Scientist: The target is a helix-turn-helix domain protein from Acetatifactor: MLSEYRYQSIDPLETGWRLAQLIRQKGYSVKDIQKLLQLSCPQPVYRWIKGQILPSVNHLYNLAGILDVPMGELLVPASETACIIAFERECSRRKRLYAYYLHWRKKAA

The starting binder is a nanobody, numbered sequentially rather than by an antibody scheme: EVQLVESGGGVVQPGGSLRLSCAASGFTFSSYFMYWYRQAAGIERELIASINRRGLTDYVDSVKGRFTISRDNSENTMYLQMNSLRAEDTGLYYCAAERRLHNGELISYWGQGTLVTVSS

Where do they meet?

Colleague: On a largely helical patch around target Glu14 and Trp17. The nanobody's CDR1 lies against those two residues. CDR2 touches them too and spreads to target Asp11, Gln21, Arg24 and the loop around Pro77, while CDR3 reaches target Leu13, Ile49 and Gln52. All structures and binding outcomes here are predictions, with no affinity measurements behind them.

Scientist: Binder Asn52, in CDR2, hydrogen-bonds to target Glu14 and rests against it and Trp17. What does N52S do?

Colleague: It is predicted to bind better, so it becomes the parent, the design that new swaps build on. Ser52 keeps the hydrogen bond and the Trp17 contact, and binder Arg53 now touches target Leu13. A smaller polar side chain may let the loop settle closer.

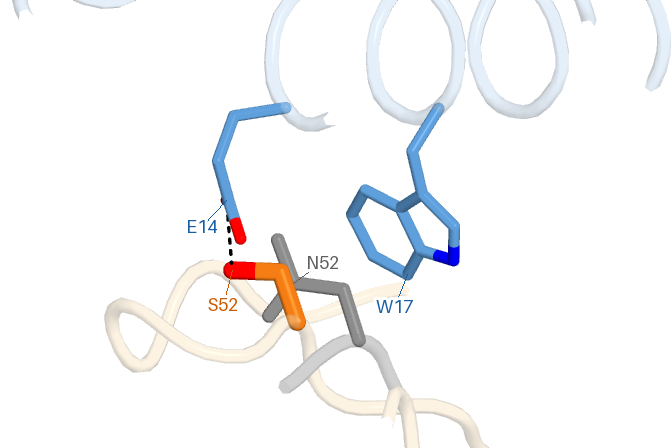
N52S beside target Glu14 and Trp17, with the old side chain gray, the new one orange and target residues blue. Only one of the repeated predictions is pictured each time, with dashes for its possible hydrogen bonds; the text goes by what most predictions agree on, which may be fewer bonds.

Scientist: What about F33Y with D58V? Binder Phe33, in CDR1, lies against target Glu14 and Trp17. Asp58, in CDR2, touches target Gln21 and forms a salt bridge with Arg24.

Colleague: Predicted binding is far weaker, with no reliable placement on the target. Valine cannot make the salt bridge, and tyrosine's hydroxyl may crowd a close fit, but the two effects cannot be separated.

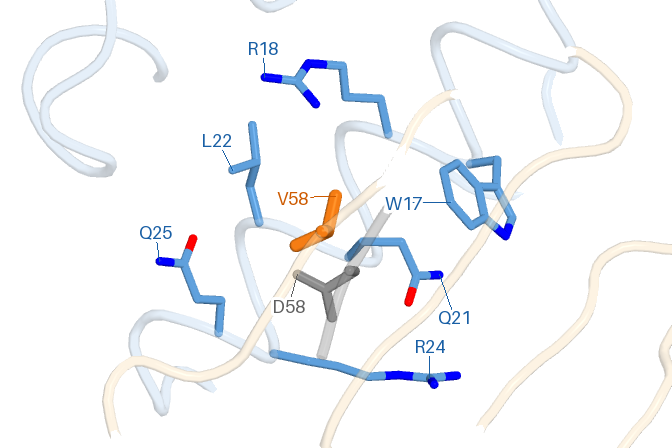
D58V near target Gln21, Arg24 and Gln25.

Scientist: Another candidate pairs F33M with L56I, changing that same ring and the CDR2 leucine that touches target Val76 in the parent. How does it fare?

Colleague: It is a much poorer predicted binder, and its contacts are uncertain. Both swaps stay hydrophobic, so shape may be the issue: methionine has no flat face, and isoleucine branches closer to the backbone.

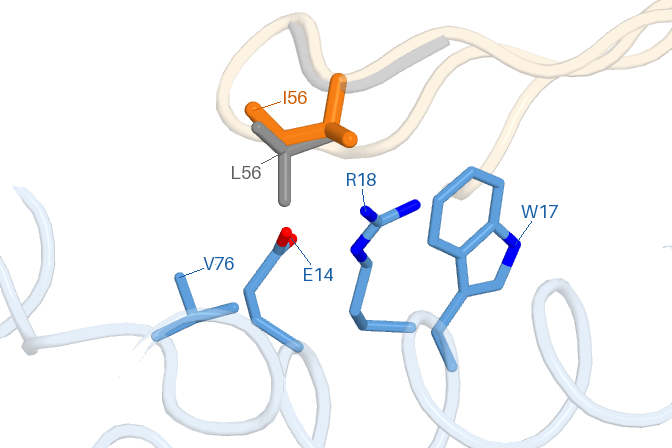
L56I overlaid on the parent's pose, near target Trp17 and Val76.

Scientist: And F33L alone, replacing the ring against target Glu14 and Trp17?

Colleague: That is predicted to destabilize the complex greatly, leaving no convincing bound arrangement. Here the loss belongs to position 33. Leucine probably cannot match the broad surface that phenylalanine offers the tryptophan.

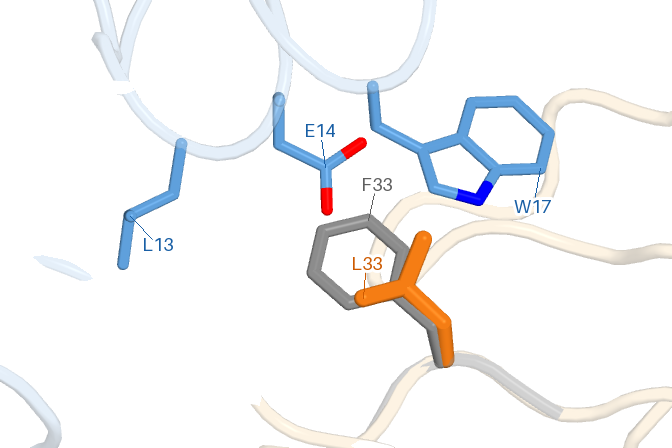
F33L overlaid on the parent's pose, beside target Leu13, Glu14 and Trp17.

Scientist: What does D58P do at the binder aspartate that meets target Gln21 and Arg24?

Colleague: The candidate is predicted to bind worse. Pro58 sits against target Trp17 and Gln21, but the salt bridge is gone. That packing seems not to repay the lost charge pair, and proline may also strain the backbone.

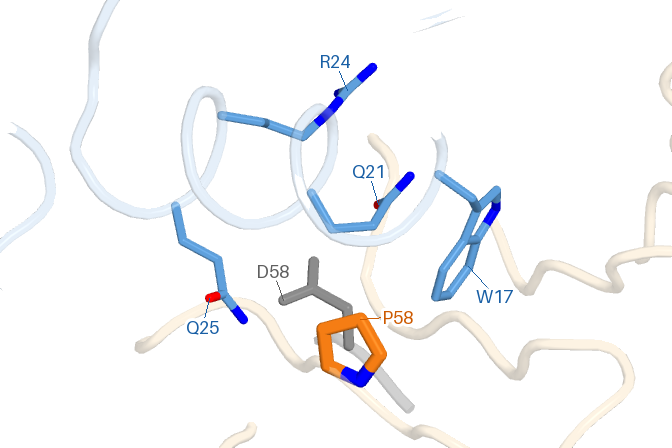
D58P with target Trp17, Gln21, Arg24 and Gln25.

Scientist: Suppose that aspartate changes by D58Q, alongside S52E at the serine that hydrogen-bonds to target Glu14 and touches Trp17?

Colleague: Predicted binding weakens sharply, and no dependable contacts emerge. Glutamate would bring a longer, negative side chain beside target Glu14, while glutamine removes the charge facing Arg24. Either could contribute.

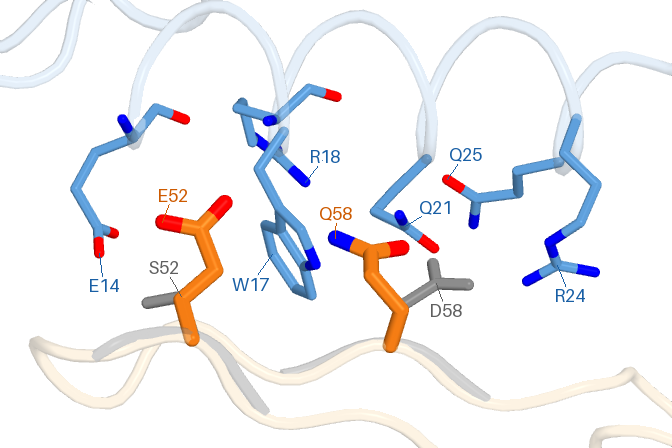
S52E and D58Q overlaid on the parent's pose, near target Glu14, Trp17 and Arg24.

Scientist: Binder Arg53, in CDR2, forms salt bridges with target Asp11 and Glu14, lies against Leu13 and Glu14, and makes a backbone hydrogen bond to Glu14. What happens with R53K plus L56R, at the leucine on target Val76?

Colleague: The pair is predicted to bind far worse, with its position unresolved. Lysine keeps the charge but may not span two carboxylates as arginine's forked tip can. Arg56 would also put a charge against a nonpolar partner.

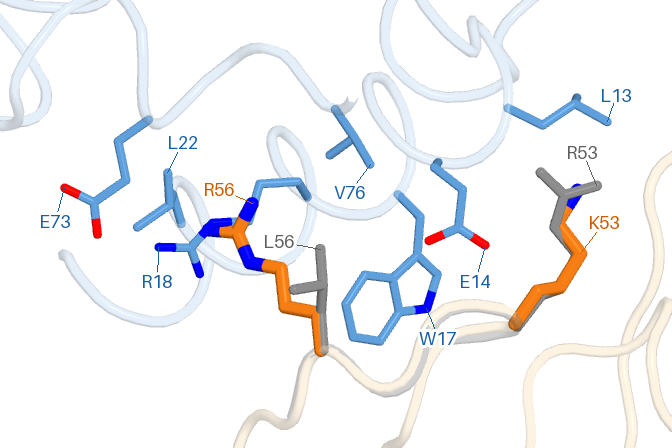
R53K and L56R overlaid on the parent's pose, near target Leu13, Glu14 and Val76.

Scientist: How about R53P and L56Y, at those same contacts with the acidic pair and target Val76?

Colleague: This is a far poorer predicted binder, without a trustworthy docking geometry. Proline has neither a charge nor a backbone NH to donate, and tyrosine may be too bulky for the leucine's place.

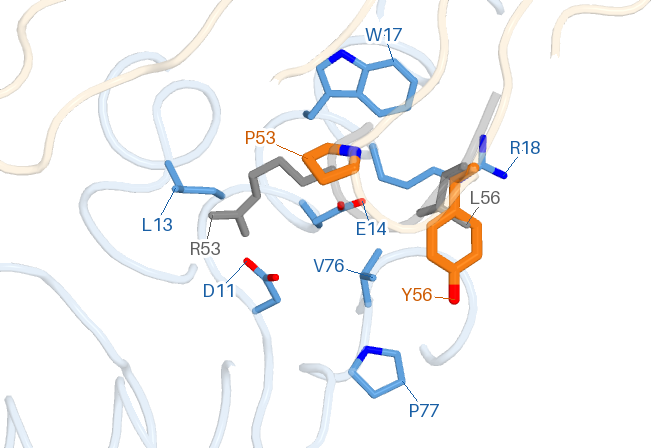
R53P and L56Y near target Asp11, Glu14 and Val76.

Scientist: In CDR3, Arg100 leans on target Trp17 and hydrogen-bonds to the backbone of Ile49. What if R100V accompanies F33V, at the ring that also touches Trp17?

Colleague: Together they are predicted to destabilize the complex severely, and the new contacts cannot be assigned. Two short valines would probably leave the tryptophan poorly covered, though neither swap is isolated.

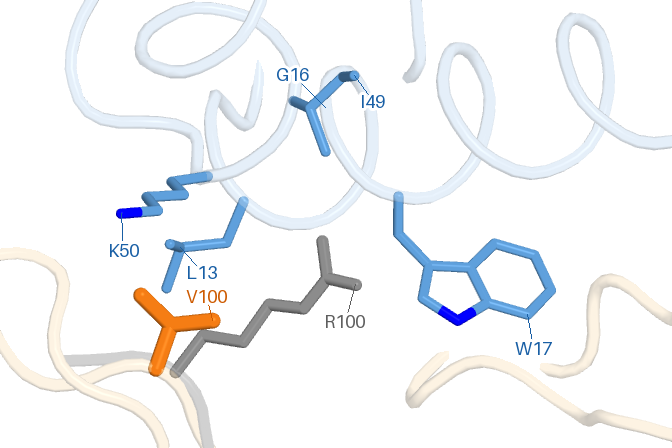
R100V overlaid on the parent's pose, near target Trp17, Ile49 and Lys50.

Scientist: Binder Asn103, also in CDR3, makes a backbone hydrogen bond to target Gln52. What comes of N103T with F33G, at the ring on target Glu14 and Trp17?

Colleague: Much weaker predicted binding, with no clear binding mode. Threonine could in principle keep a backbone bond, whereas glycine removes the whole ring. Given F33L, I suspect mainly the glycine.

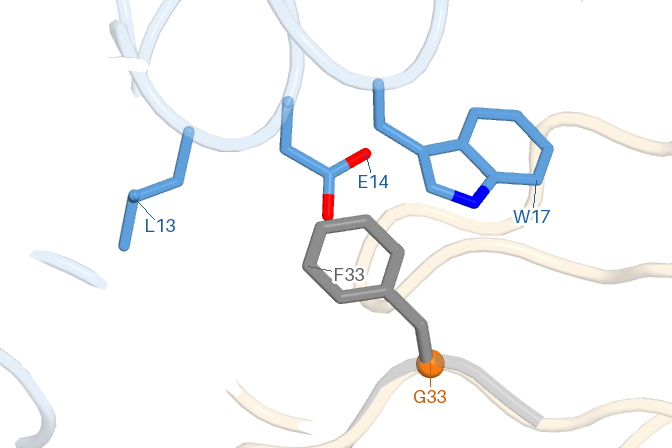
F33G overlaid on the parent's pose, beside target Leu13, Glu14 and Trp17.

Scientist: What about R53H by itself, at the arginine that bridges target Asp11 and Glu14?

Colleague: It is predicted to bind much worse. His53 still touches Glu14 and hydrogen-bonds to it through side chain and backbone, but both salt bridges and the target Leu13 contact disappear. Histidine is shorter and mostly neutral, which suggests that this acidic patch needs reach and positive charge.

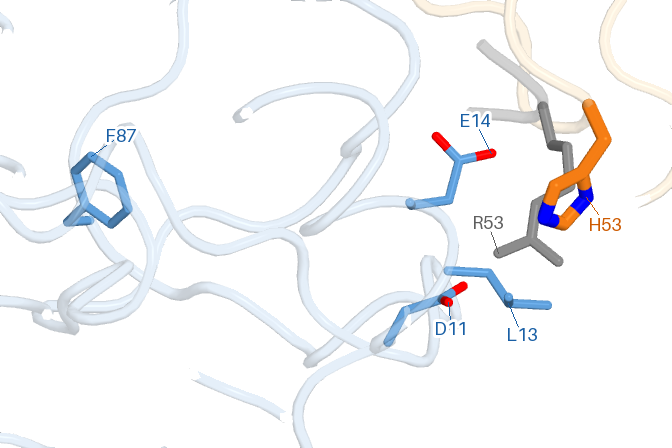
R53H with target Asp11, Leu13 and Glu14.

Scientist: And R53Y with D58N, at the binder residues paired with those target acids and with target Arg24?

Colleague: Predicted binding is again far weaker, and the nanobody has no well-defined seat. Both replacements can hydrogen-bond, but neither is charged, so losing salt bridges in both places is a plausible cause.

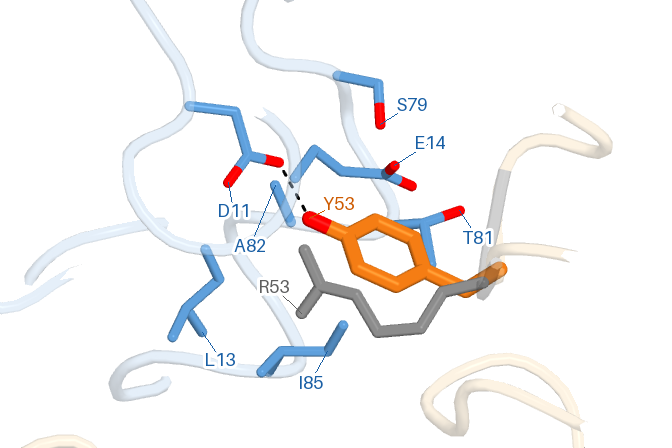
R53Y near target Asp11, Leu13, Glu14 and Ser79.

Scientist: Glu98, in CDR3, has no lasting contact with the target. How does E98R do with R100Y, at the arginine touching target Trp17 and Ile49?

Colleague: That candidate is a much poorer predicted binder, too uncertain in placement to read contacts from. Tyrosine may lose the bond to Ile49, or the charge reversal at 98 may disturb the shape of CDR3.

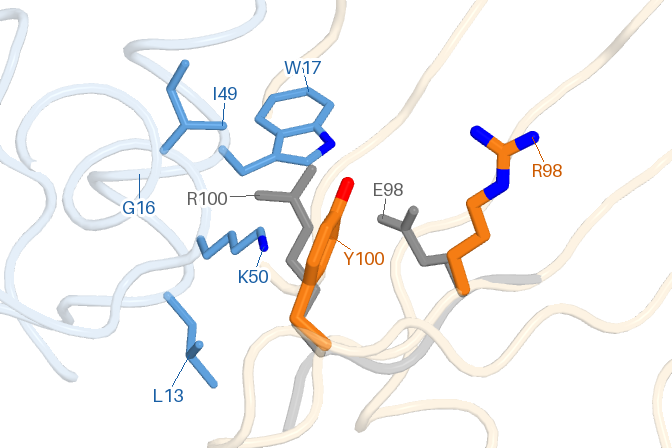
E98R and R100Y overlaid on the parent's pose, with target Trp17, Ile49 and Lys50.

Scientist: Binder Ser50, in CDR2, sits against target Trp17 in the parent. What does S50I give?

Colleague: This single swap is predicted to destabilize the complex badly, and no credible fit results. A hydrophobic group might seem to suit tryptophan, but there is probably too little room here for a larger, branched one.

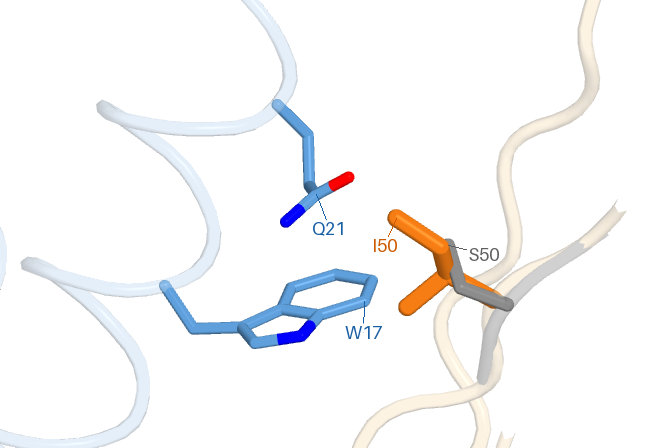
S50I overlaid on the parent's pose, beside target Trp17 and Gln21.

Scientist: Take I51V with R100Y. Ile51, in CDR2, only grazes target Trp17, while binder Arg100 contacts both Trp17 and the target Ile49 backbone. What is the result?

Colleague: Predicted binding is stronger, and this becomes the parent. Val51 remains marginal, and Tyr100 trades the arginine's contacts for packing against target Lys50. Binder Leu56 gains contact with target Trp17, and binder Asp58 with target Gln25. A ring may suit the lysine better than another positive charge, though the swaps share the credit. This also points to E98R as the likelier problem in the earlier R100Y pair.

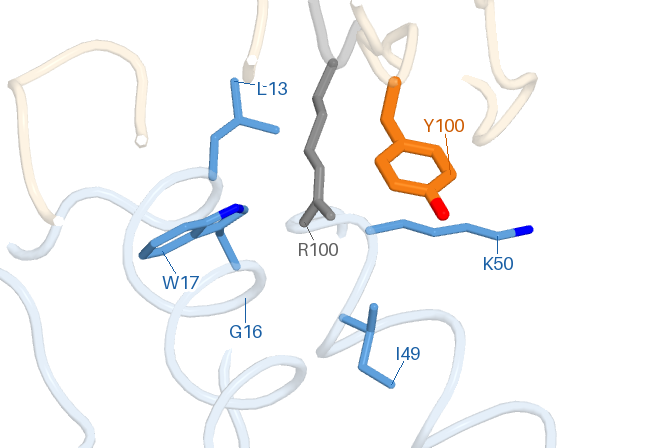
R100Y near target Trp17, Ile49 and Lys50.

Scientist: Now V51I restores the isoleucine that brushes target Trp17, together with R54Y in CDR2. Arg54 forms a salt bridge with target Asp11, touches Glu14 and Ala78, and hydrogen-bonds to Ser79 and the Pro77 backbone. How does that compare?

Colleague: It is a better predicted binder, and both swaps carry forward. Ile51 still hardly meets the target. Tyr54 hydrogen-bonds to target Asp11, makes a backbone hydrogen bond to Glu14, and lies against both, plus Val76, Ala78 and Ser79. The ring may fill the space between helix and loop well enough to outweigh the salt bridge, although V51I could contribute.

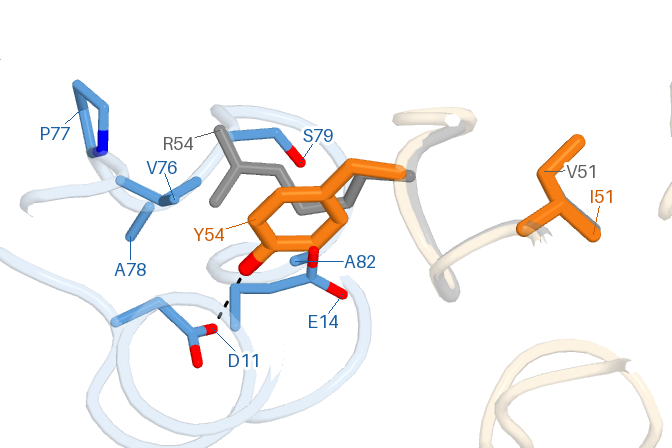
R54Y and V51I, with the old binder overlaid on the new pose, near target Asp11, Glu14, Val76 and Ser79.

Scientist: In this parent, Phe33 touches target Leu13, Glu14 and Trp17, and binder Arg53 still pairs with target Asp11 and Glu14. What about F33V with R53N?

Colleague: They are predicted to bind far worse, with no reliable interface. Shrinking the ring and removing the charge probably both hurt, in line with the single swaps at these positions.

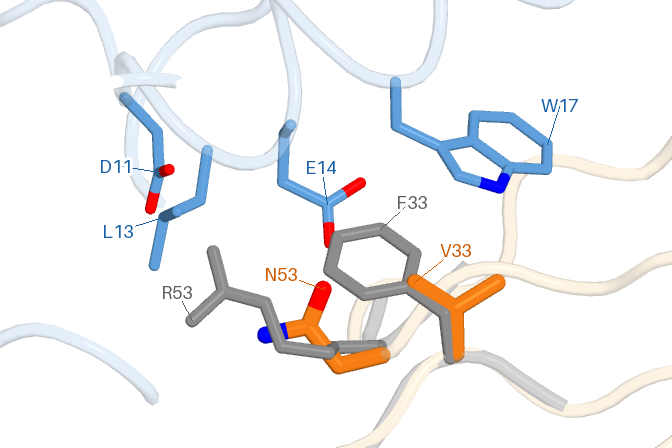
F33V and R53N overlaid on the parent's pose, beside target Asp11, Leu13, Glu14 and Trp17.

Scientist: Tyr35, in CDR1, hydrogen-bonds to target Trp17, and Gly104, in CDR3, just skims target Lys50 and Gln52. What do Y35M and G104S do?

Colleague: Predicted binding is much weaker, and the bound orientation is unclear. Methionine lacks the hydroxyl for that bond, and serine may restrict a turn that glycine allows. Their shares are unknown.

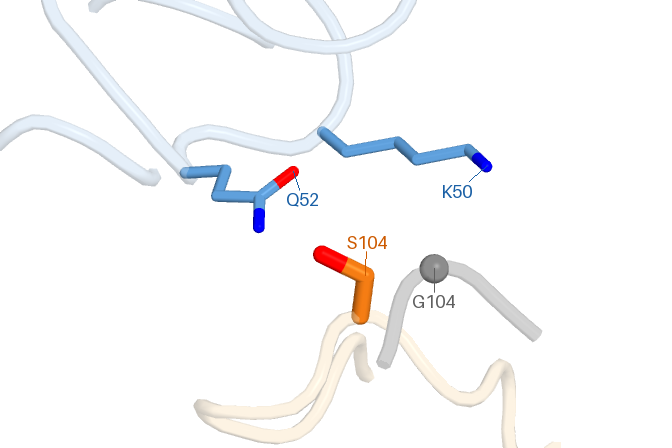
G104S beside target Lys50 and Gln52.

Scientist: Which candidate ranks highest overall?

Colleague: The one carrying N52S, R54Y and R100Y, with isoleucine back at 51: EVQLVESGGGVVQPGGSLRLSCAASGFTFSSYFMYWYRQAAGIERELIASISRYGLTDYVDSVKGRFTISRDNSENTMYLQMNSLRAEDTGLYYCAAERYLHNGELISYWGQGTLVTVSS

It is predicted to bind far better than the start, and confidence in its modelled interface is moderate.

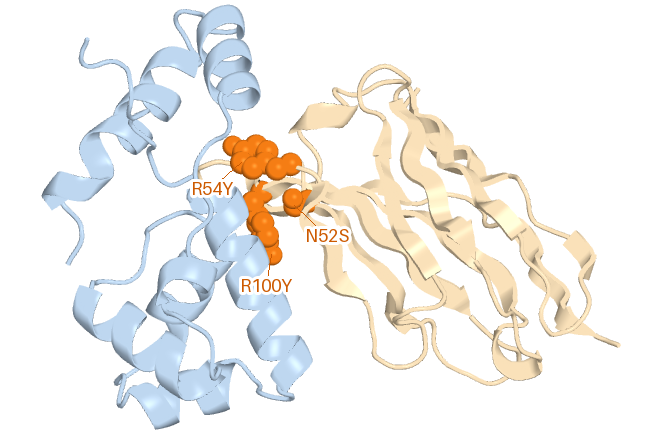
The whole final complex, with the target pale blue, the binder pale orange and the N52S, R54Y and R100Y side chains as orange spheres.

Scientist: So what does this target want from a binder?

Colleague: The predictions favor a close fit around target Trp17, with complementary charges on either side. Single swaps give the clearest support: phenylalanine at binder position 33, small serines at 50 and 52, arginine at 53 for target Asp11 and Glu14, and aspartate at 58 for target Arg24.

Paired swaps, less directly, favor tyrosine at 54 against the target's Val76 to Ser79 loop and tyrosine at 100 against target Lys50. Binder Tyr35 and Leu56 look worth keeping, though neither changes alone. The predictions argue against giving up the ring at 33, adding bulk at 50, or removing the charge at 53 or 58.